# Side-chain replacements in a minibinder for a thioredoxin family protein

The target is a thioredoxin family protein from Bdellovibrionales, possibly a single domain of it.

Target sequence: MALTYSPKSQGDLKVPEFSLKDVFGKTVDLRELSSKKVFCLMFICNHCPYVKAIEDRLIALAQNFSNESEIQFAAVCSNDPSDYEEDSIENLKARAVEKKYPFPYLVDESQELARMLGAVCTPDLYVFDRQGSVFYRGRLDDSWRDPAKVESEDLKEALLAALTGKDAPVEQIPSMGCSIKWKVDPS

Starting binder, 65 residues: QHFPVPPGLTEAQLKTEVKDSLKYWSNLVEDGASEEEIEKAHFRHEAYSRALFEHQVREARRRRQ

Folding the sequences together gives this model.
């Protein structure tokens, strides 16, 4: 199997005590950002064709919740940009501005966030409940390449379930994506 | 699926293949190619990406000698 899928989540994952910069250089504390909210954290990048195919739907989903004070979205790129220039901080910023991202785009330069959460691909989509515990990890929907063929809006339904106090979905279908590009020598 | 990366490629050649295979893969997705063709292009790109990474790890270890 050569396709990269997100692993199923472990039930004990929590929003980490961790700070990182957004694409504008502003430091973001994840616990403060997500405090007492349903938190949707999306591992993405600019270069991945699977992310490009669903990007507008991720943006639209976040916009549909823009008046909901109890839900927070954030995107994060953990890729080493050395051979993926589209994922450079400059180009991540340019993409966020061009597409008018309604959420912060975080830069996981140390790749510690990806390691803490066990992220291995983009897209890899997490929902944390108001207590900061993982509620959902999986795909956006059942039709990554063709929005006209979507029959299951898995992420949206998970967000609504978390918001309304319902149980997490029993089946959480993994996201298919591009492997995260790890740094060779962090020192 | 499997994509055999040719042996003996230089770092510069591997970087070129990573870039070219990514562009090829992206174009197939944009052009609405079959899922089979898209999966093959994905395998090709990821194979070159892994080969480049492994080459760079070997070079880093060699510099410590």
């Amino acid at each position: 199997m050569a396709l990269t899928y997100s692993p199923k989540s472990q039930g004990d994952l929590k929003v980490p005590e961790f700070s990182l910069k957004d694409v504008f250089g502003k430091t973001v504390d994840l616990r403060e950002l997500s405090s007492k909210k349903v938190f949707c954290l999306m591992f993405i990048c600019n270069h991945c064709p699977y992310v490009k195919a669903i990007e507008d739907r991720l943006i639209a989903l976040a916009q549909n919740f823009s008046n909901e004070s109890e839900i927070q979205f954030a995107a994060v790129c953990s890729n080493d940009p050395s051979d993926y220039e589209e994922d450079s901080i400059e180009n991540l910023k340019a993409r966020a501005v061009e597409k008018k991202y309604p959420f912060p785009y975080l830069v996981d330069e140390s790749q510690e966030l990806a390691r803490m959460l066990g992220a291995v691909c983009t897209p890899d989509l997490y929902v944390f409940d108001r207590q900061g515990s993982v509620f959902y990890r999986g795909r956006l929907d059942d039709s990554w390449r063709d929005p006209a063929k979507v029959e299951s809006e898995d992420l949206k339904e998970a967000l609504l379930a978390a918001l309304t106090g319902k149980d997490a979905p029993v089946e959480q279908i993994p996201s298919m994506g591009c492997s995260i590009k790890w740094k060779v020598d962090p020192s | 699926q499997h994509f055999p990366v040719p042996p003996g490629l230089t770092e510069a050649q591997l970087k070129t293949e990573v870039k070219d295979s990514l562009k090829y893969w992206s174009n197939l997705v944009e052009d609405g190619a079959s899922e089979e063709e898209i999966e093959k292009a994905h395998f090709r790109h990821e194979a070159y990406s892994r080969a480049l990474f492994e080459h760079q790890v070997r070079e880093a270890r060699r510099r410590r000698q």

The binder lays two helices across a site made largely of loops. On its first helix, Lys15 pairs with target Asp83, while Val18, Leu22, Trp25 and Val29 cover a surface that includes target Tyr84, His47, Pro49 and Trp144. Its second helix meets target Leu3, Tyr50, Tyr84, Ser179, Lys181, Trp182 and Val184.

All structures and outcomes here are model predictions, untested by experiment. Each candidate is built from the incumbent, the best design so far, and compared with it.

## p.His42Leu

What does leucine do at position 42, in the second helix?

Result: It is predicted to impair binding. Leucine touches target Leu3 and Tyr50 as histidine does, but cannot hydrogen bond to Tyr50. That loss probably outweighs a new contact between binder Ile38 and target Arg145. His42 stays.

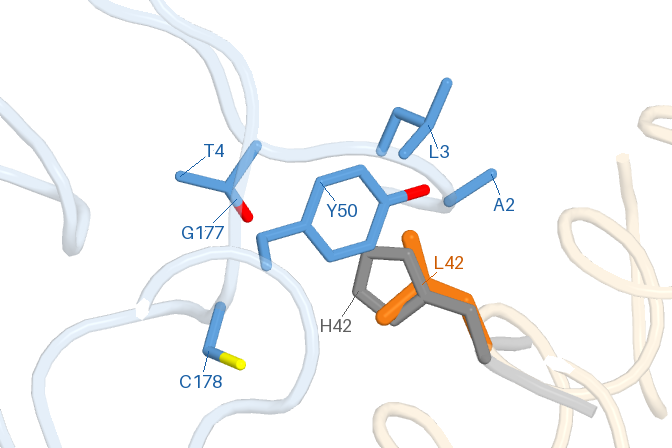
p.His42Leu near target Leu3 and Tyr50, with the old side chain gray, the new one orange and target residues blue. These views use one predicted model apiece and draw its polar contacts as dashes; a bond that most other predictions lack is treated as absent in the text.

## p.Ser26Phe

How does phenylalanine fare at position 26, in the first helix?

Result: The replacement is predicted to destabilize the complex. Serine only grazes target His47, Pro49 and Lys52. The ring rests against Lys52, but binder Gln56 loses target Val184. Nonpolar bulk seems a poor match for this partly polar patch, and serine remains.

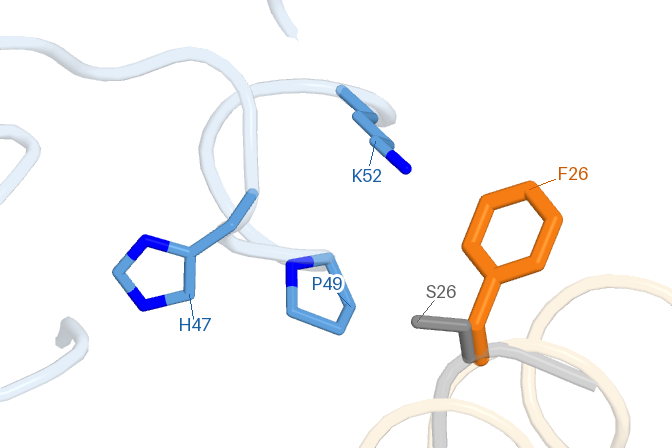
p.Ser26Phe beside target His47, Pro49 and Lys52.

## p.Leu22Phe

What follows when Leu22, in the first helix, becomes phenylalanine?

Result: Binding is predicted to be greatly impaired. Leucine lies against target His47 and Tyr84, whereas phenylalanine keeps only His47. Binder Val18 also loses Tyr84, Lys15 its salt bridge to target Asp83, and Glu39 its contact with target Leu3. The larger ring may unseat the binder, and it is dropped.

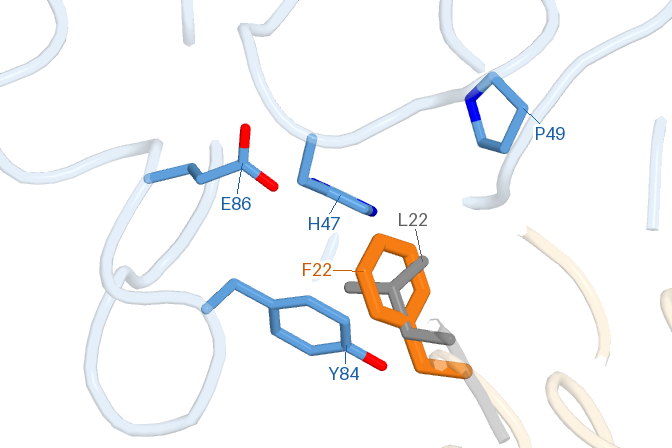
p.Leu22Phe among target His47, Pro49, Tyr84 and Glu86.

## p.Val29Ala

What is the effect of alanine at position 29, in the first helix?

Result: Alanine is predicted to impair binding. Valine meets target Pro49 and Trp144, but a methyl group scarcely reaches Pro49. The lost nonpolar packing likely matters more than a new contact between binder Val57 and target Val184. Valine is kept.

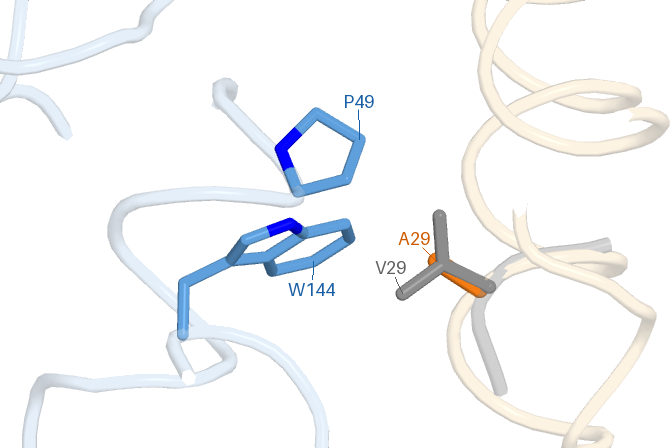
p.Val29Ala facing target Pro49 and Trp144.

## p.Leu22Ile

How does leucine's isomer fare at position 22?

Result: This candidate is predicted to destabilize the complex severely and is discarded. Leucine nestles against target His47 and Tyr84, but with isoleucine the binder cannot be placed reliably, so its contacts are unknown. Together with phenylalanine, this suggests that shape matters here beyond hydrophobicity.

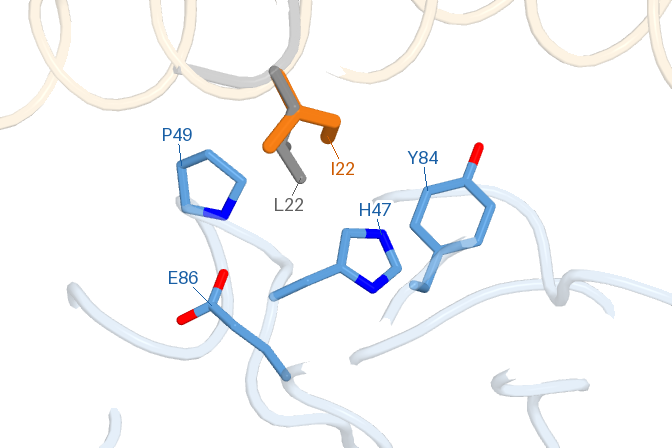
p.Leu22Ile with target His47, Pro49, Tyr84 and Glu86.

## p.Val29Leu

What does leucine bring to position 29?

Result: It is predicted to impair binding, so valine remains. Both side chains contact target Pro49 and Trp144. Elsewhere, binder Ile38 gains target Arg145 and binder Phe43 loses target Leu3. These shifts give no clear explanation, though the alanine and leucine results suggest that valine's size suits the space.

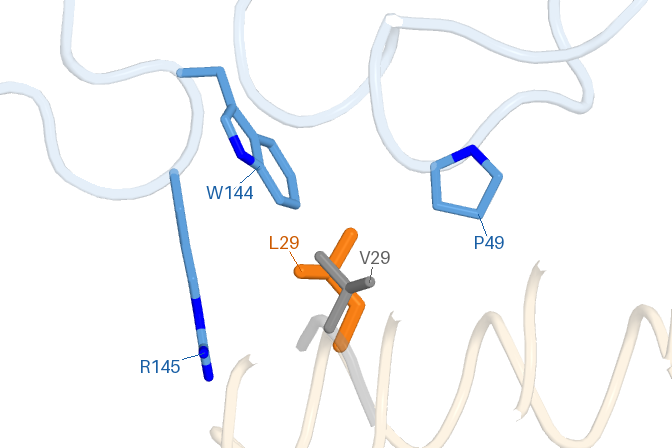
p.Val29Leu near target Pro49, Trp144 and Arg145.

## p.Gln56Glu

What happens with glutamate at position 56, in the second helix?

Result: The complex is predicted to be destabilized. Glutamate retains glutamine's contact with target Val184 but brings a negative charge close to target Asp83. Repulsion is the likely cost, and the incumbent stands.

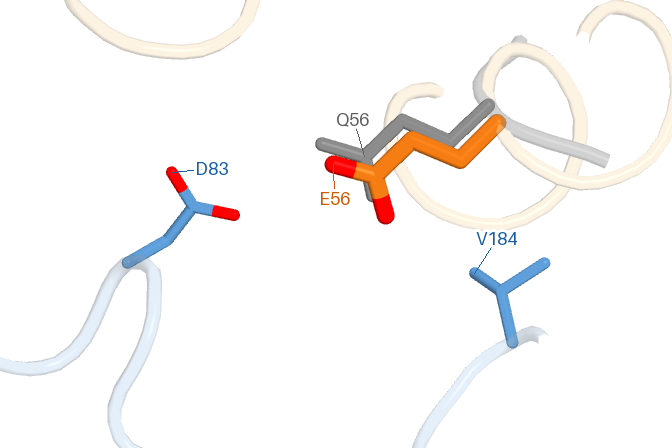
p.Gln56Glu beside target Asp83 and Val184.

## p.Ser26Gln

How does glutamine compare with serine at position 26?

Result: Glutamine is predicted to improve binding. Where serine hardly reaches the target, the longer amide hydrogen bonds to target Glu86 and the backbone of target His47. These bonds appear to outweigh binder Glu39 losing target Leu3. This candidate becomes the incumbent.

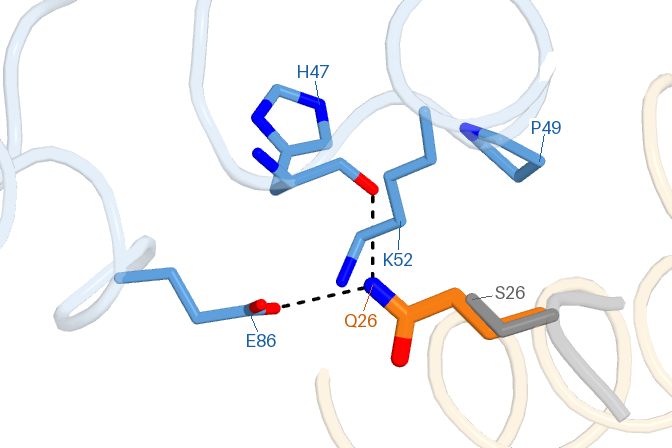
p.Ser26Gln among target His47, Pro49, Lys52 and Glu86.

## p.Gln26His

What does histidine do at the same position?

Result: It is predicted to destabilize the complex. Histidine keeps the bond to the backbone of target His47 and leans on Pro49 and Lys52, while binder Glu39 regains target Leu3. The bond to target Glu86 disappears, however, suggesting that it is worth more than the added packing. Gln26 carries forward.

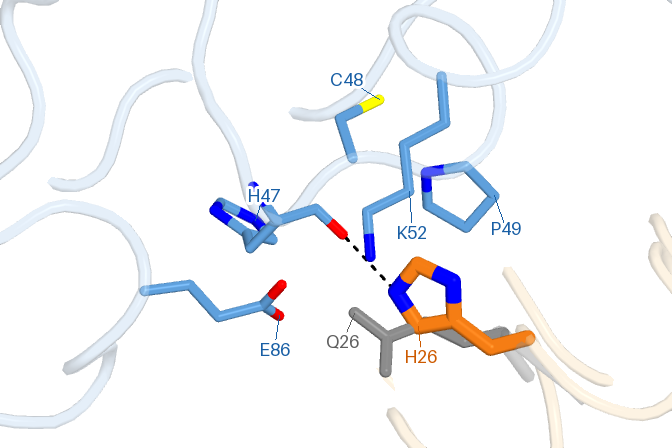
p.Gln26His with target His47, Pro49, Lys52 and Glu86.

## p.Gln56Glu with Gln26 present

How does glutamate at position 56 fare in the current incumbent?

Result: Again it is predicted to impair binding. Its charge sits near target Asp83, and this time glutamine's contact with target Val184 is lost too, although binder Glu39 recovers target Leu3. Repulsion would explain both glutamate candidates, and neither is kept.

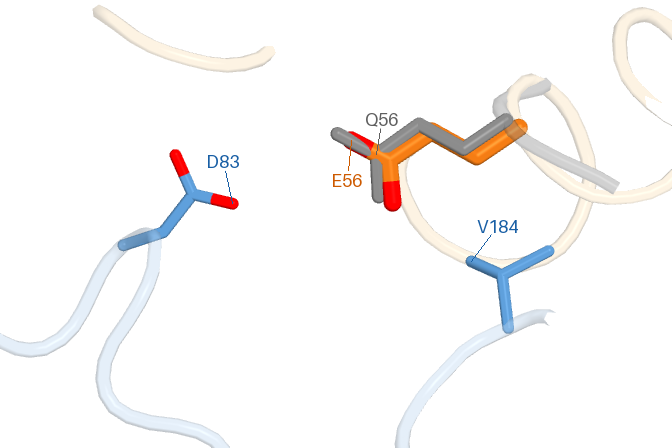
p.Gln56Glu in the Gln26 binder, near target Asp83 and Val184.

## p.Lys15Asn

What follows when Lys15, in the first helix, becomes asparagine?

Result: The replacement is predicted to destabilize the complex. Lysine lies along target Asp83 and forms a salt bridge, whereas short, neutral asparagine only brushes it. Binder Gln56 now hydrogen bonds to Asp83 and Glu39 touches target Leu3, but these apparently cannot replace the charge pair. Lysine stays.

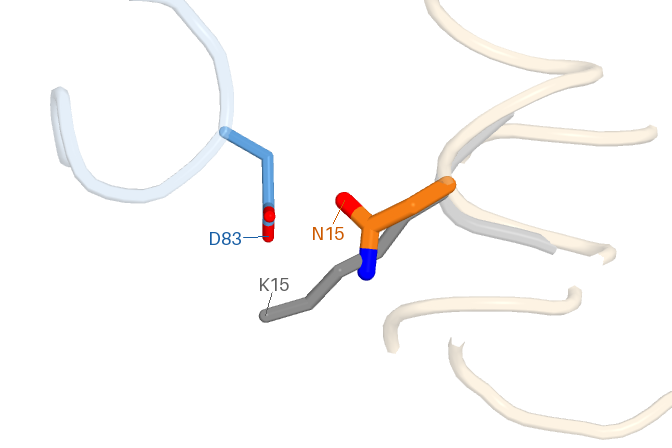
p.Lys15Asn next to target Asp83.

## p.Gln56Lys

What is the effect of lysine at position 56?

Result: Lysine is predicted to stabilize the complex. It preserves glutamine's contact with target Val184 and forms a salt bridge to target Asp83, while binder Lys15 gives up its own. Binder Glu39 also regains target Leu3, and Glu46 bonds to the backbone of target Ser179. Since glutamate has the opposite effect, charge is a plausible cause. This is the new incumbent.

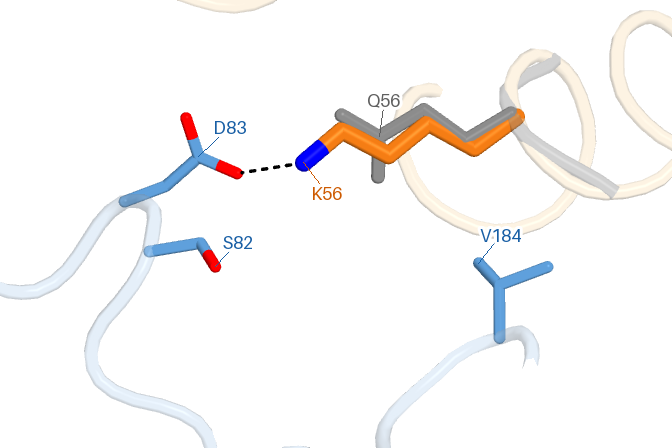
p.Gln56Lys near target Ser82, Asp83 and Val184.

## p.Ala33Pro

How does proline fare at position 33, in the loop between the helices?

Result: Binding is predicted to be impaired. The backbone of Ala33 hydrogen bonds to target Arg145, which proline barely reaches. Its rigid ring may reshape the loop, and a new contact between binder Ile38 and Arg145 does not appear to compensate. Alanine is retained.

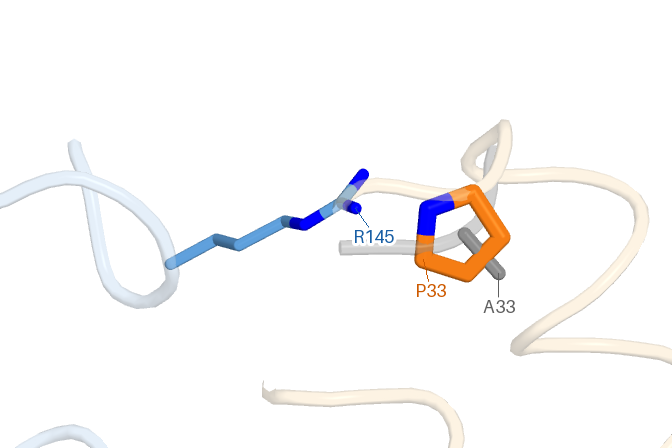
p.Ala33Pro beside target Arg145.

## p.Phe43Trp

What does tryptophan do at position 43, in the second helix?

Result: It is predicted to leave binding about the same. Phenylalanine rests against target Ala2 and Leu3, while tryptophan makes no lasting contact. Packing at this spot near the target's N-terminus may contribute little. The incumbent keeps Phe43.

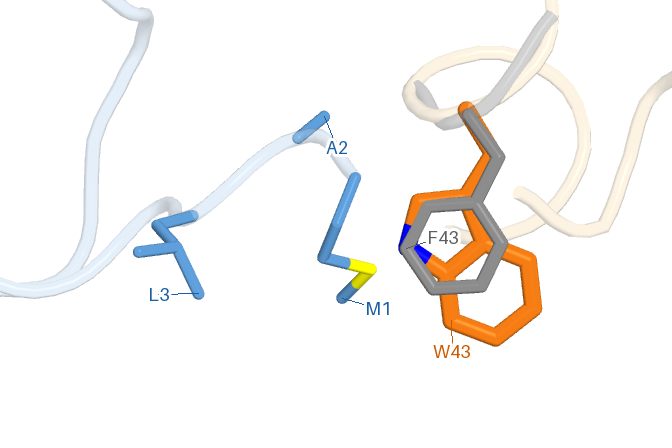
p.Phe43Trp near target Met1, Ala2 and Leu3.

## p.Glu39Met

What happens when Glu39, in the second helix, becomes methionine?

Result: The predicted stability of the complex hardly changes. Glutamate touches target Leu3, and the flexible, nonpolar methionine also reaches Tyr50 and Met176. The contacts do not explain why this brings no gain. Glu39 stays.

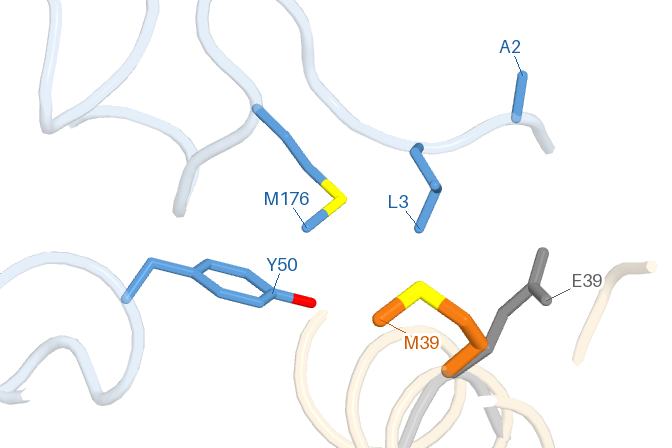
p.Glu39Met with target Ala2, Leu3, Tyr50 and Met176.

## p.Leu9Met

How does methionine fare at position 9, in the loop before the first helix?

Result: Predicted binding is essentially unchanged, perhaps because neither side chain steadily touches the target. Binder Glu39 loses target Leu3 and Glu46 loses its bond to the backbone of target Ser179, without evident cost. Leucine remains.

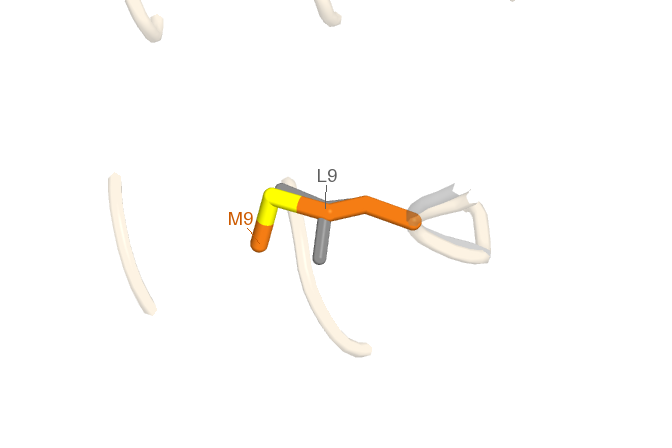
p.Leu9Met, with no target residue close enough to be drawn.

## The final design

The best design carries p.Ser26Gln and p.Gln56Lys. It is predicted to bind far better than the starting design, with a confidently modelled interface. In that model, binder Glu35 also pairs with target Arg145, and Ile38 lies against target Trp144.

Final sequence: QHFPVPPGLTEAQLKTEVKDSLKYWQNLVEDGASEEEIEKAHFRHEAYSRALFEHKVREARRRRQ

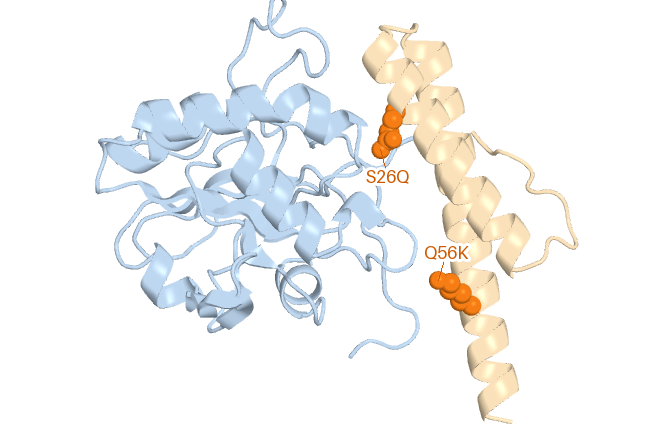
The final complex, with the target pale blue, the binder pale orange and side chains that differ from the start as orange spheres.

## What does this target want from a binder?

The predictions favor closely fitted nonpolar side chains on the first helix: Leu22 against target His47 and Tyr84, and Val29 against target Pro49 and Trp144. Around them they favor specific polar partners, with Gln26 reaching target Glu86 and the His47 backbone, His42 bonding to target Tyr50, and Ala33 presenting its backbone to target Arg145. Near target Asp83 they favor lysine at binder positions 15 and 56.

Binder Val18, Trp25, Leu52 and Phe53 add packing, and His45, Glu46 and Ser49 add polar contacts, but none is varied, so their preferences are unknown. Binder positions 9, 39 and 43 tolerate the replacements tried.

The predictions argue most strongly against phenylalanine or isoleucine at binder position 22. They also disfavor asparagine at 15, phenylalanine or histidine at 26, alanine or leucine at 29, proline at 33, leucine at 42, and a negative charge at 56, beside target Asp83.